Mutating a minibinder against a Marinicaulis rhodanese-like protein

The target is a rhodanese-like domain-containing protein from Marinicaulis.

Target sequence: MDIEIADQAKSRVIDLDPEKVSTLLTKNACLLIDVRETGEFEAERIPGAMLLPLSEFDPKSVPFEGRRRIISHCGTGKRSHNAASRSLSTANDDVSHLTGGLRAWKEAGLETISFDPETGKWRQAPYR

Starting binder sequence: QLEELFKEMSKYPDSLPEKEKKRLEEEKKRFKNMPEDLKRSVIQRIAFFLAKNPKGRKYWDLLQ

Modelled complex:
């Protein structure tokens, strides 16, 4: 097997919609990486996401060989698609990202946590 | 407890990239007042960077 069959799988960026990502998070089946900057993340975020800004994103540091599926996201999907694309060779497998980012997540009615500067409190709710 | 874990992990700033050291210093000032999900995210990120060194890998393994 080792020398007779080469792995011929093509690696690609996989677009996942918010409902699929939400299901994976509920099952603890993914590591959701928010590649936005710190201020954006603290102002409003998907509960359970880990912040790793694109400016500090090194594919070699990402645990693609771990048991959880790695999924990147950002505000609209552009930065996270970039992160996923840059990771394809290191992952030696498909790399997933959340299509449409936080915007699509909120449009799907899924939960975020945000800071309300008028009250000084954090809110967890489906975004209006 | 997340506060105890954060305190333990904060003893190893030399293992962090310079930008993360600066972020850690800012986070120390406000960690106690962060909501629980943000505390967990901060801890996870620091553990992610500490895992690059053998001494720090235990924190990442704990959080998986």
């Amino acid at each position: 097997m080792d020398i007779e069959i080469a792995d011929q799988a093509k690696s690609r960026v996989i677009d996942l919609d918010p409902e699929k990502v939400s299901t994976l998070l509920t099952k603890n089946a993914c590591l959701l990486i928010d590649v936005r900057e710190t201020g954006e993340f603290e102002a409003e975020r998907i509960p359970g996401a880990m912040l790793l800004p694109l400016s500090e994103f090194d594919p070699k540091s990402v645990p693609f060989e771990g048991r959880r599926r790695i999924i990147s996201h950002c505000g609209t999907g552009k930065r996270s698609h970039n992160a996923a694309s840059r990771s394809l060779s290191t992952a030696n497998d498909d790399v997933s990202h959340l299509t449409g980012g936080l915007r699509a997540w909120k449009e799907a009615g899924l939960e975020t946590i945000s800071f309300d500067p008028e009250t000084g409190k954090w809110r967890q709710a489906p975004y209006r | 407890q997340l506060e105890e874990l954060f305190k333990e992990m904060s003893k190893y700033p030399d293992s962090l990239p310079e930008k993360e050291k600066k972020r850690l210093e800012e986070e120390k000032k406000r960690f106690k007042n962060m909501p629980e999900d943000l505390k967990r995210s901060v801890i996870q990120r620091i553990a992610f960077f500490l895992a690059k060194n053998p001494k720090g890998r235990k924190y990442w393994d704990l959080l998986q």

Every structure and binding outcome here comes from prediction, and none has been measured.

Trial 1 mutates the binder's Glu20 to Arg, Asp37 to Tyr, Lys52 to Ser and Trp60 to Phe. When these enter the starting design, predicted binding declines sharply. Beforehand, Asp37 forms a salt bridge with target Arg45, Lys52 hydrogen-bonds to target Ser61, and Trp60 grazes target Leu31 and Pro63. Glu20 sits near the like charge of target Glu56, where arginine might seem attractive. The mutant cannot be placed reliably, so losing the salt bridge is only one possible cause. The starting sequence remains the working design.

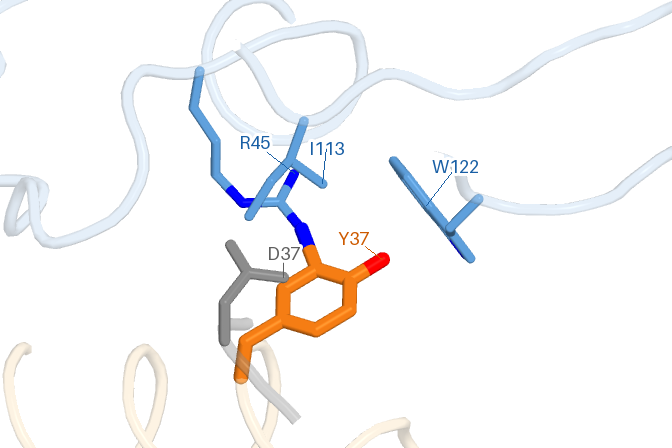
Binder Asp37 to Tyr, with the old side chain gray, the new one orange, and target Arg45, Ile113 and Trp122 blue. These views use one predicted model apiece and draw its polar contacts as dashes; the discussion ignores those that don't recur across predictions.

In trial 2, carrying Asp37 to Glu, Leu38 to Tyr and Gln64 to Tyr, the binder is predicted to bind far more weakly than the working design. Leu38, in helix 3, originally rests against target Phe41, Glu42 and Arg45. The larger tyrosine hydrogen-bonds to that arginine and lies against target Ile113 and Trp122. Glu37 meets target Pro47 and makes no salt bridge, while Tyr64 lacks the old hydrogen bond to target Arg68. The binder shifts, and its Arg23 and Arg30 lose their salt bridges too, perhaps because the enlarged side chains no longer fit the original pose.

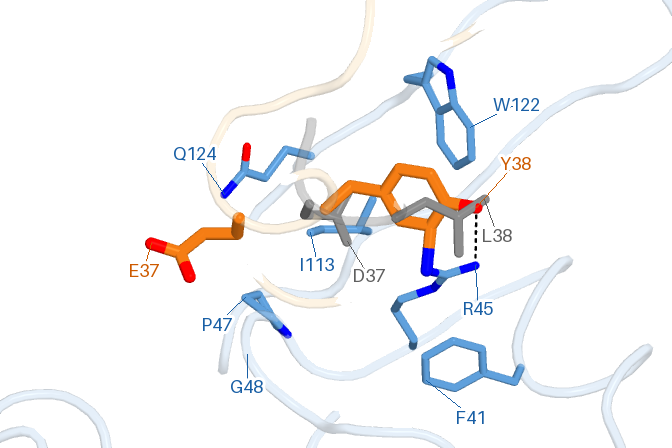
Binder Leu38 to Tyr and Asp37 to Glu, with target residues including Phe41, Arg45, Pro47, Ile113 and Trp122.

Were the binder to take on trial 3's Arg30 to Lys, Gln44 to Leu and Phe48 to Lys, the expected result would be a large loss of binding. In the working design, Arg30 pairs with target Glu42, Gln44 leans on target Met50, and Phe48 covers target Met50, Leu52, Ser61, Val62 and Pro63. Putting a charge on that mostly hydrophobic patch is plausibly costly, but there is no dependable model of the mutant complex to check.

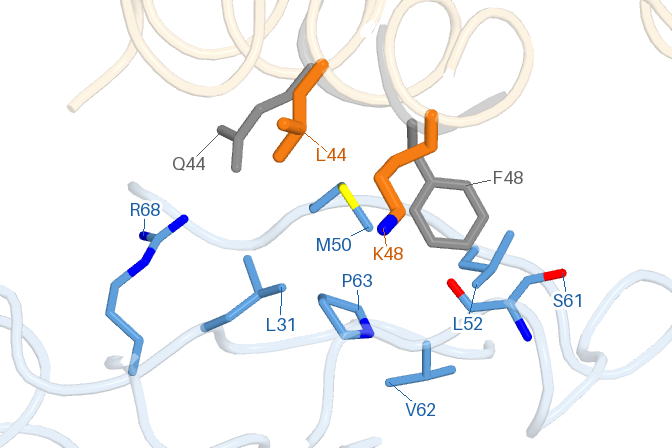
Binder Phe48 to Lys and Gln44 to Leu, overlaid on the earlier pose, with target residues including Met50, Leu52 and Pro63.

When trial 4 introduces Arg45 to His into the working design, modelled binding declines. The binder's arginine only brushes target Met50 and Leu51, whereas histidine hydrogen-bonds to target Glu56. The contacts do not explain the decline, but they show that an added hydrogen bond need not improve a design.

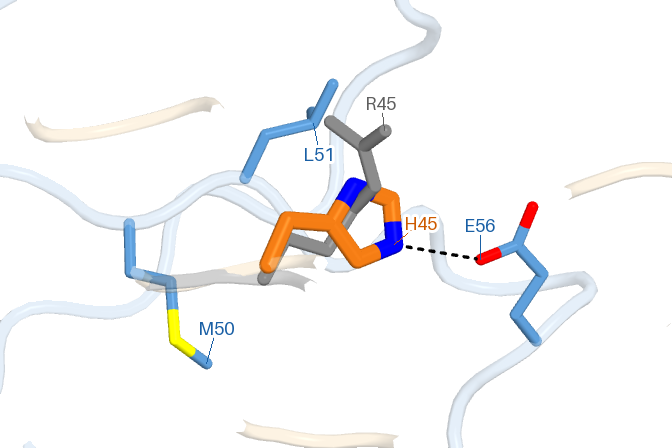
Binder Arg45 to His, with target Met50, Leu51 and Glu56.

With Arg30 to Lys, Leu38 to Ile, Gln44 to Arg and Gln64 to Met, the binder of trial 5 is severely impaired in predicted binding. The original residues provide, respectively, the salt bridge to target Glu42, packing around target Phe41, contact with target Met50 and the hydrogen bond to target Arg68. No trustworthy pose emerges, and the damage cannot be assigned to any one mutation.

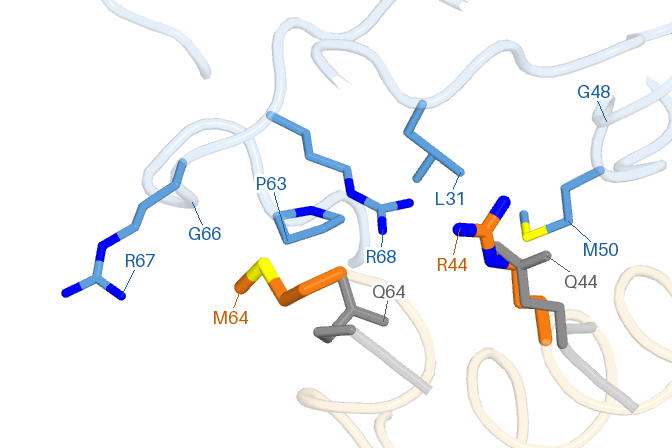
Binder Gln44 to Arg and Gln64 to Met, with target residues including Met50, Arg67 and Arg68.

Adopting Arg23 to His, Pro35 to Val and Leu38 to Ile, as in trial 6, would bring a large predicted loss of binding. Binder Arg23 normally hydrogen-bonds to target Thr38 and pairs with target Glu56, while Pro35, in a loop, sits against target Trp122. The mutant docks differently, with none of the new residues holding a consistent contact. A shorter, mostly neutral histidine is probably a poor substitute for arginine, though its effect is not isolated.

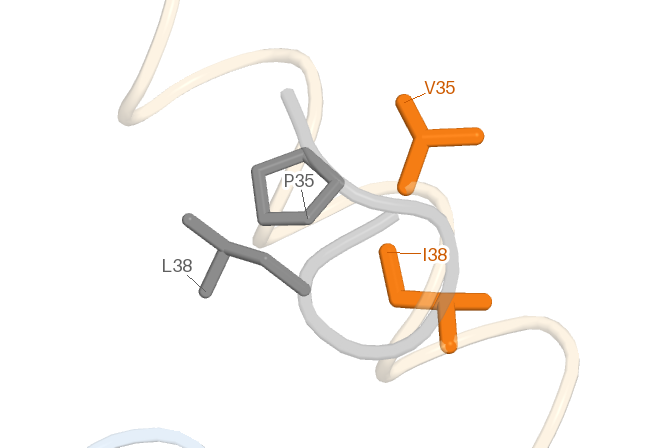
Binder Leu38 to Ile and Pro35 to Val, with the old binder overlaid on the new pose and no target residue near enough to draw.

When Arg57 to Lys is introduced in trial 7, predicted binding improves. Neither side chain at this position in binder helix 4 stays in touch with the target, so the contacts offer no explanation. Lys57 joins the working design.

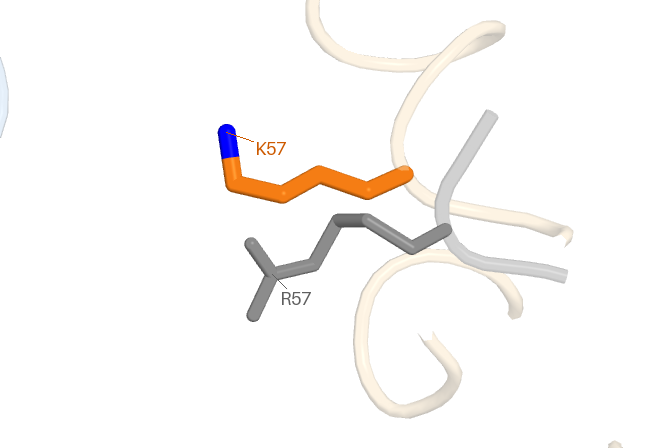
Binder Arg57 to Lys, with no target residue near enough to draw.

Carrying Met34 to Tyr and Lys52 to Gln in trial 8, the binder is predicted to bind better than the working design. Met34 has no lasting contact, but tyrosine reaches from that loop to hydrogen-bond with target Glu42. Lys52 by now only skims target Ser61, whereas glutamine both rests against it and hydrogen-bonds to it. Binder Leu38 also gains contact with target Trp122, and binder Arg45 with target Leu51. Either new polar partnership could contribute, and both mutations are kept.

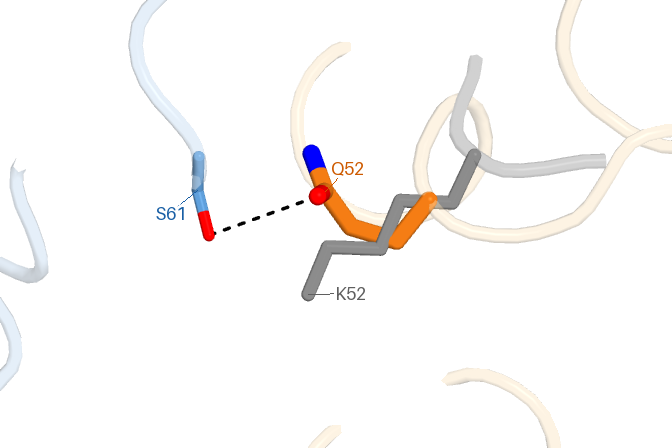
Binder Lys52 to Gln, with target Ser61.

Were the binder to take on Asp37 to Glu, Gln44 to Met, Arg45 to Ile and Phe49 to His in trial 9, computed binding would fall steeply. All lie in helix 3. The working design uses Asp37 for its salt bridge, Gln44 for a hydrogen bond to target Arg68, and Arg45 and Phe49 to cover target Met50, Leu51 and Leu52. Disturbing so much of this face may be the problem, but the mutant's placement is too uncertain to say.

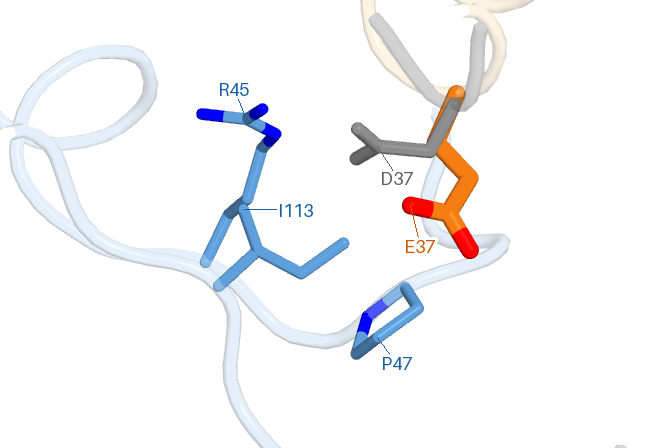
Binder Asp37 to Glu, overlaid on the earlier pose, with target Arg45, Pro47 and Ile113.

When trial 10 puts Lys21 to Gln into the working design, predicted binding holds steady. That fits a helix 2 position where neither residue consistently engages the target. Lys21 stays.

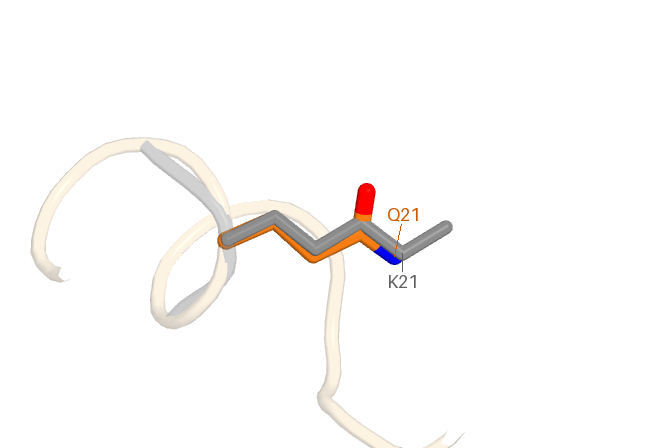
Binder Lys21 to Gln, with no target residue in drawing range.

Carrying Phe48 to Met, the binder of trial 11 is essentially unchanged in modelled binding. Methionine, flexible and still hydrophobic, covers the same target patch except for Val62. Binder Ser41 moves its hydrogen bond from the backbone of target Ala49 to that of Leu51. Binder Arg23 and Phe49 pick up target Pro53 and Ser61, respectively, while binder Arg45 loses its packing against target Leu51. The gains and losses appear to cancel, and the mutation is not retained from this trial.

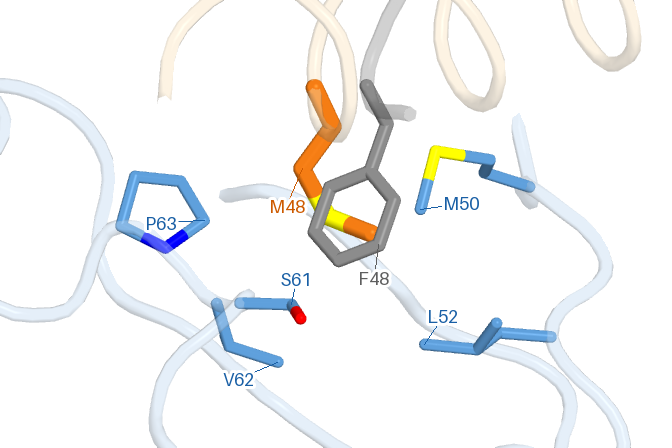
Binder Phe48 to Met, with target Met50, Leu52, Ser61, Val62 and Pro63.

Giving the binder Lys19 to Ala, Glu27 to Asp, Gln44 to Glu and Phe48 to Met in trial 12 would improve predicted binding. Glu44 still lies against target Met50 and turns the hydrogen bond with target Arg68 into a salt bridge. Ala19 keeps lysine's contact with target Glu56, position 27 stays out of the interface, and Met48 touches target Met50, Ser61 and Pro63. Binder Ser41 and Arg45 now both hydrogen-bond to the backbone of target Leu51, although Tyr34 loses its bond to target Glu42 and Leu38 leaves target Trp122. Since Met48 alone is neutral, the new charge pair is a tempting but unproven explanation. All four mutations carry forward.

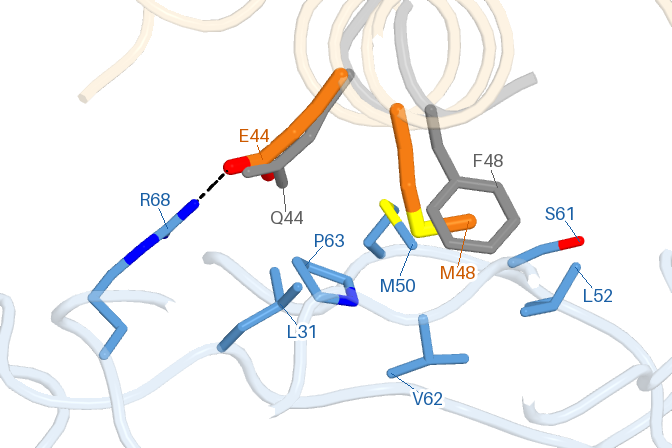
Binder Phe48 to Met and Gln44 to Glu, with target residues including Met50, Ser61, Pro63 and Arg68.

When Asp37 to Phe enters the working design in trial 13, predicted binding drops sharply. The ring lies against target Arg45, Ile113 and Trp122, but cannot replace aspartate's salt bridge to that arginine. As a lone mutation, this is good evidence that the site favors a small acidic residue over added hydrophobic bulk.

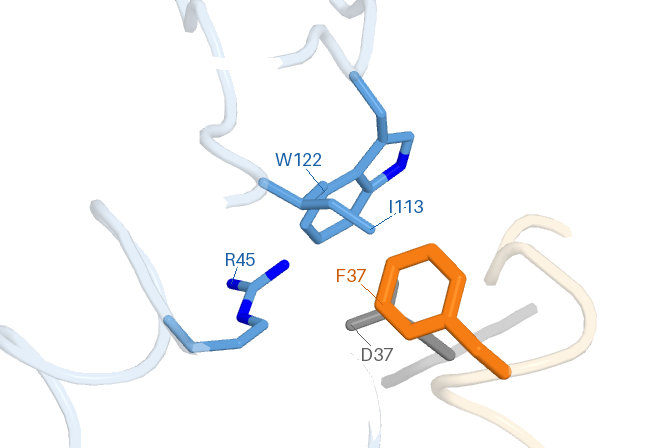
Binder Asp37 to Phe, with target Arg45, Ile113 and Trp122.

With Leu2 to Lys, Glu25 to Lys and Gly56 to Leu in trial 14, the binder is improved in predicted binding. None of these positions holds a target contact before or after, and the only new interaction puts binder Arg40 near the like charge of target Arg68, which does not explain a gain. Replacing a glycine might stabilize helix 4, but that is conjecture. The three mutations join the working design.

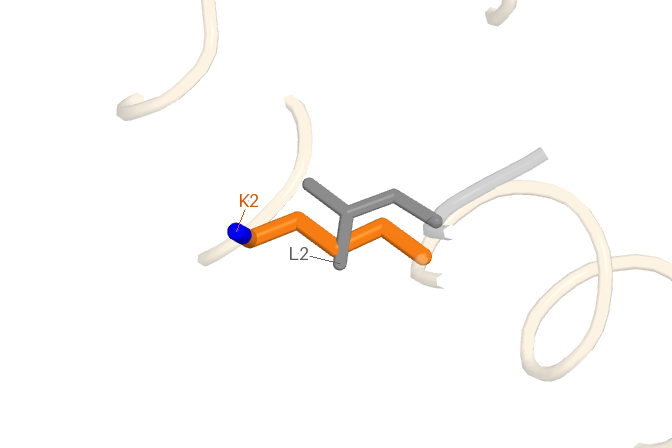
Binder Leu2 to Lys, with no target residue close enough to show.

Were the binder to take on Leu38 to Met and Glu44 to Lys in trial 15, little change in binding would be expected. Met38 stays against target Arg45 and trades target Phe41 for Glu42. Lys44 keeps contact with target Met50 but gives up the salt bridge to target Arg68. That arginine gains a backbone hydrogen bond with binder Gln64 and is no longer near binder Arg40. The Glu44 salt bridge therefore seems dispensable, or at least replaceable. Neither mutation is kept.

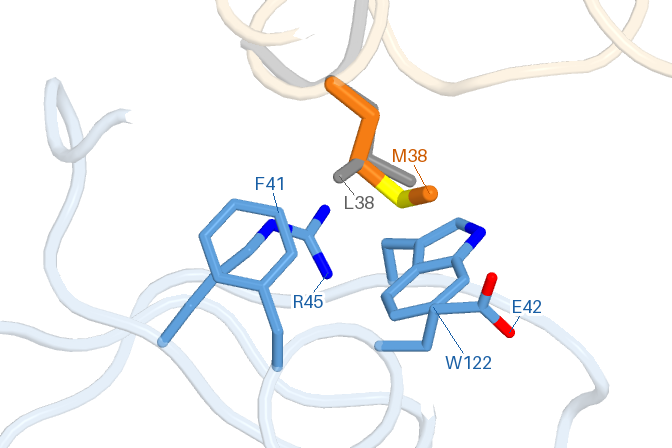
Binder Leu38 to Met, with target Phe41, Glu42, Arg45 and Trp122.

When trial 16 introduces Leu38 to Glu, computed binding declines greatly. Glutamate still touches target Phe41 and even forms a salt bridge with target Arg45, but it also lies near the negative charge of target Glu42, and binder Ser41 loses contact with target Phe41. Repulsion and the cost of partly burying a charge probably outweigh the new pairing, and Leu38 stays.

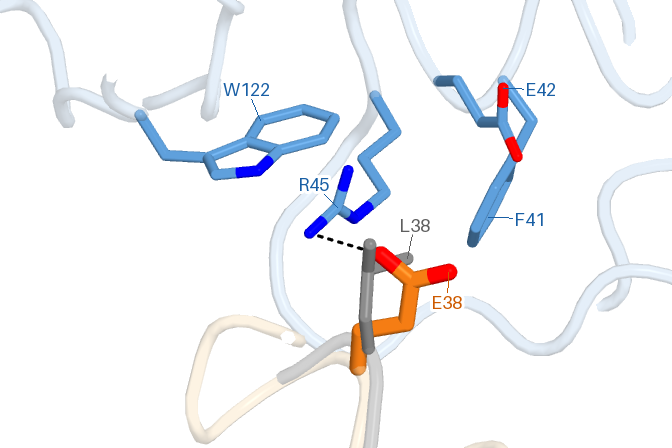
Binder Leu38 to Glu, with target Phe41, Glu42, Arg45 and Trp122.

The best design overall is that of trial 14, which also carries the mutations of trials 7, 8 and 12 and is predicted to bind far better than the start, with a confidently modelled interface.

Final binder sequence: QKEELFKEMSKYPDSLPEAEKKRLKEDKKRFKNYPEDLKRSVIERIAMFLAQNPKLKKYWDLLQ

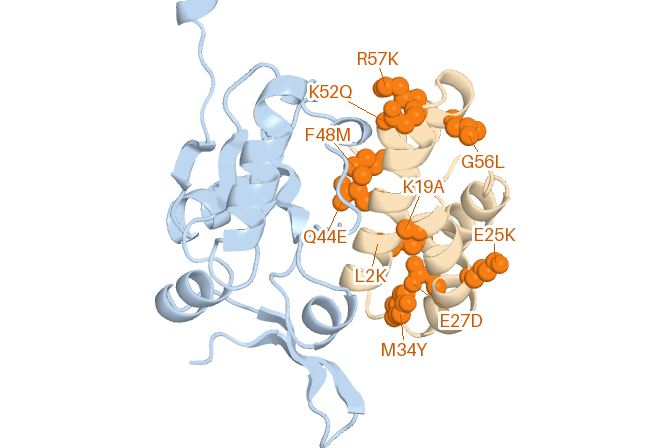
The whole final complex, with the target pale blue, the binder pale orange, and side chains that differ from the start as orange spheres.

The predictions favor a binder whose helix 3 carries most of the interface. The clearest preferences are aspartate at 37, facing target Arg45, and a nonpolar residue such as leucine at 38, beside target Phe41. Position 48 takes phenylalanine or methionine over target Met50 and Pro63, with binder Phe49 and Trp60 extending the hydrophobic cover. Binder Ser41 and Arg45 hydrogen-bond to the backbone of target Leu51, while position 44 tolerates long polar side chains of either charge. From helix 2, Arg23 and Arg30 pair with target Glu56 and Glu42, though neither is tested alone.

The predictions argue against phenylalanine at binder position 37, glutamate at 38, histidine at 45 and, less certainly, lysine at 48. The first three all add contacts yet weaken modelled binding, while some gains come from positions with no steady contact at all. What fares best is preserving the Asp37 and Leu38 pair and the neighboring hydrophobic cover while varying the residues around them.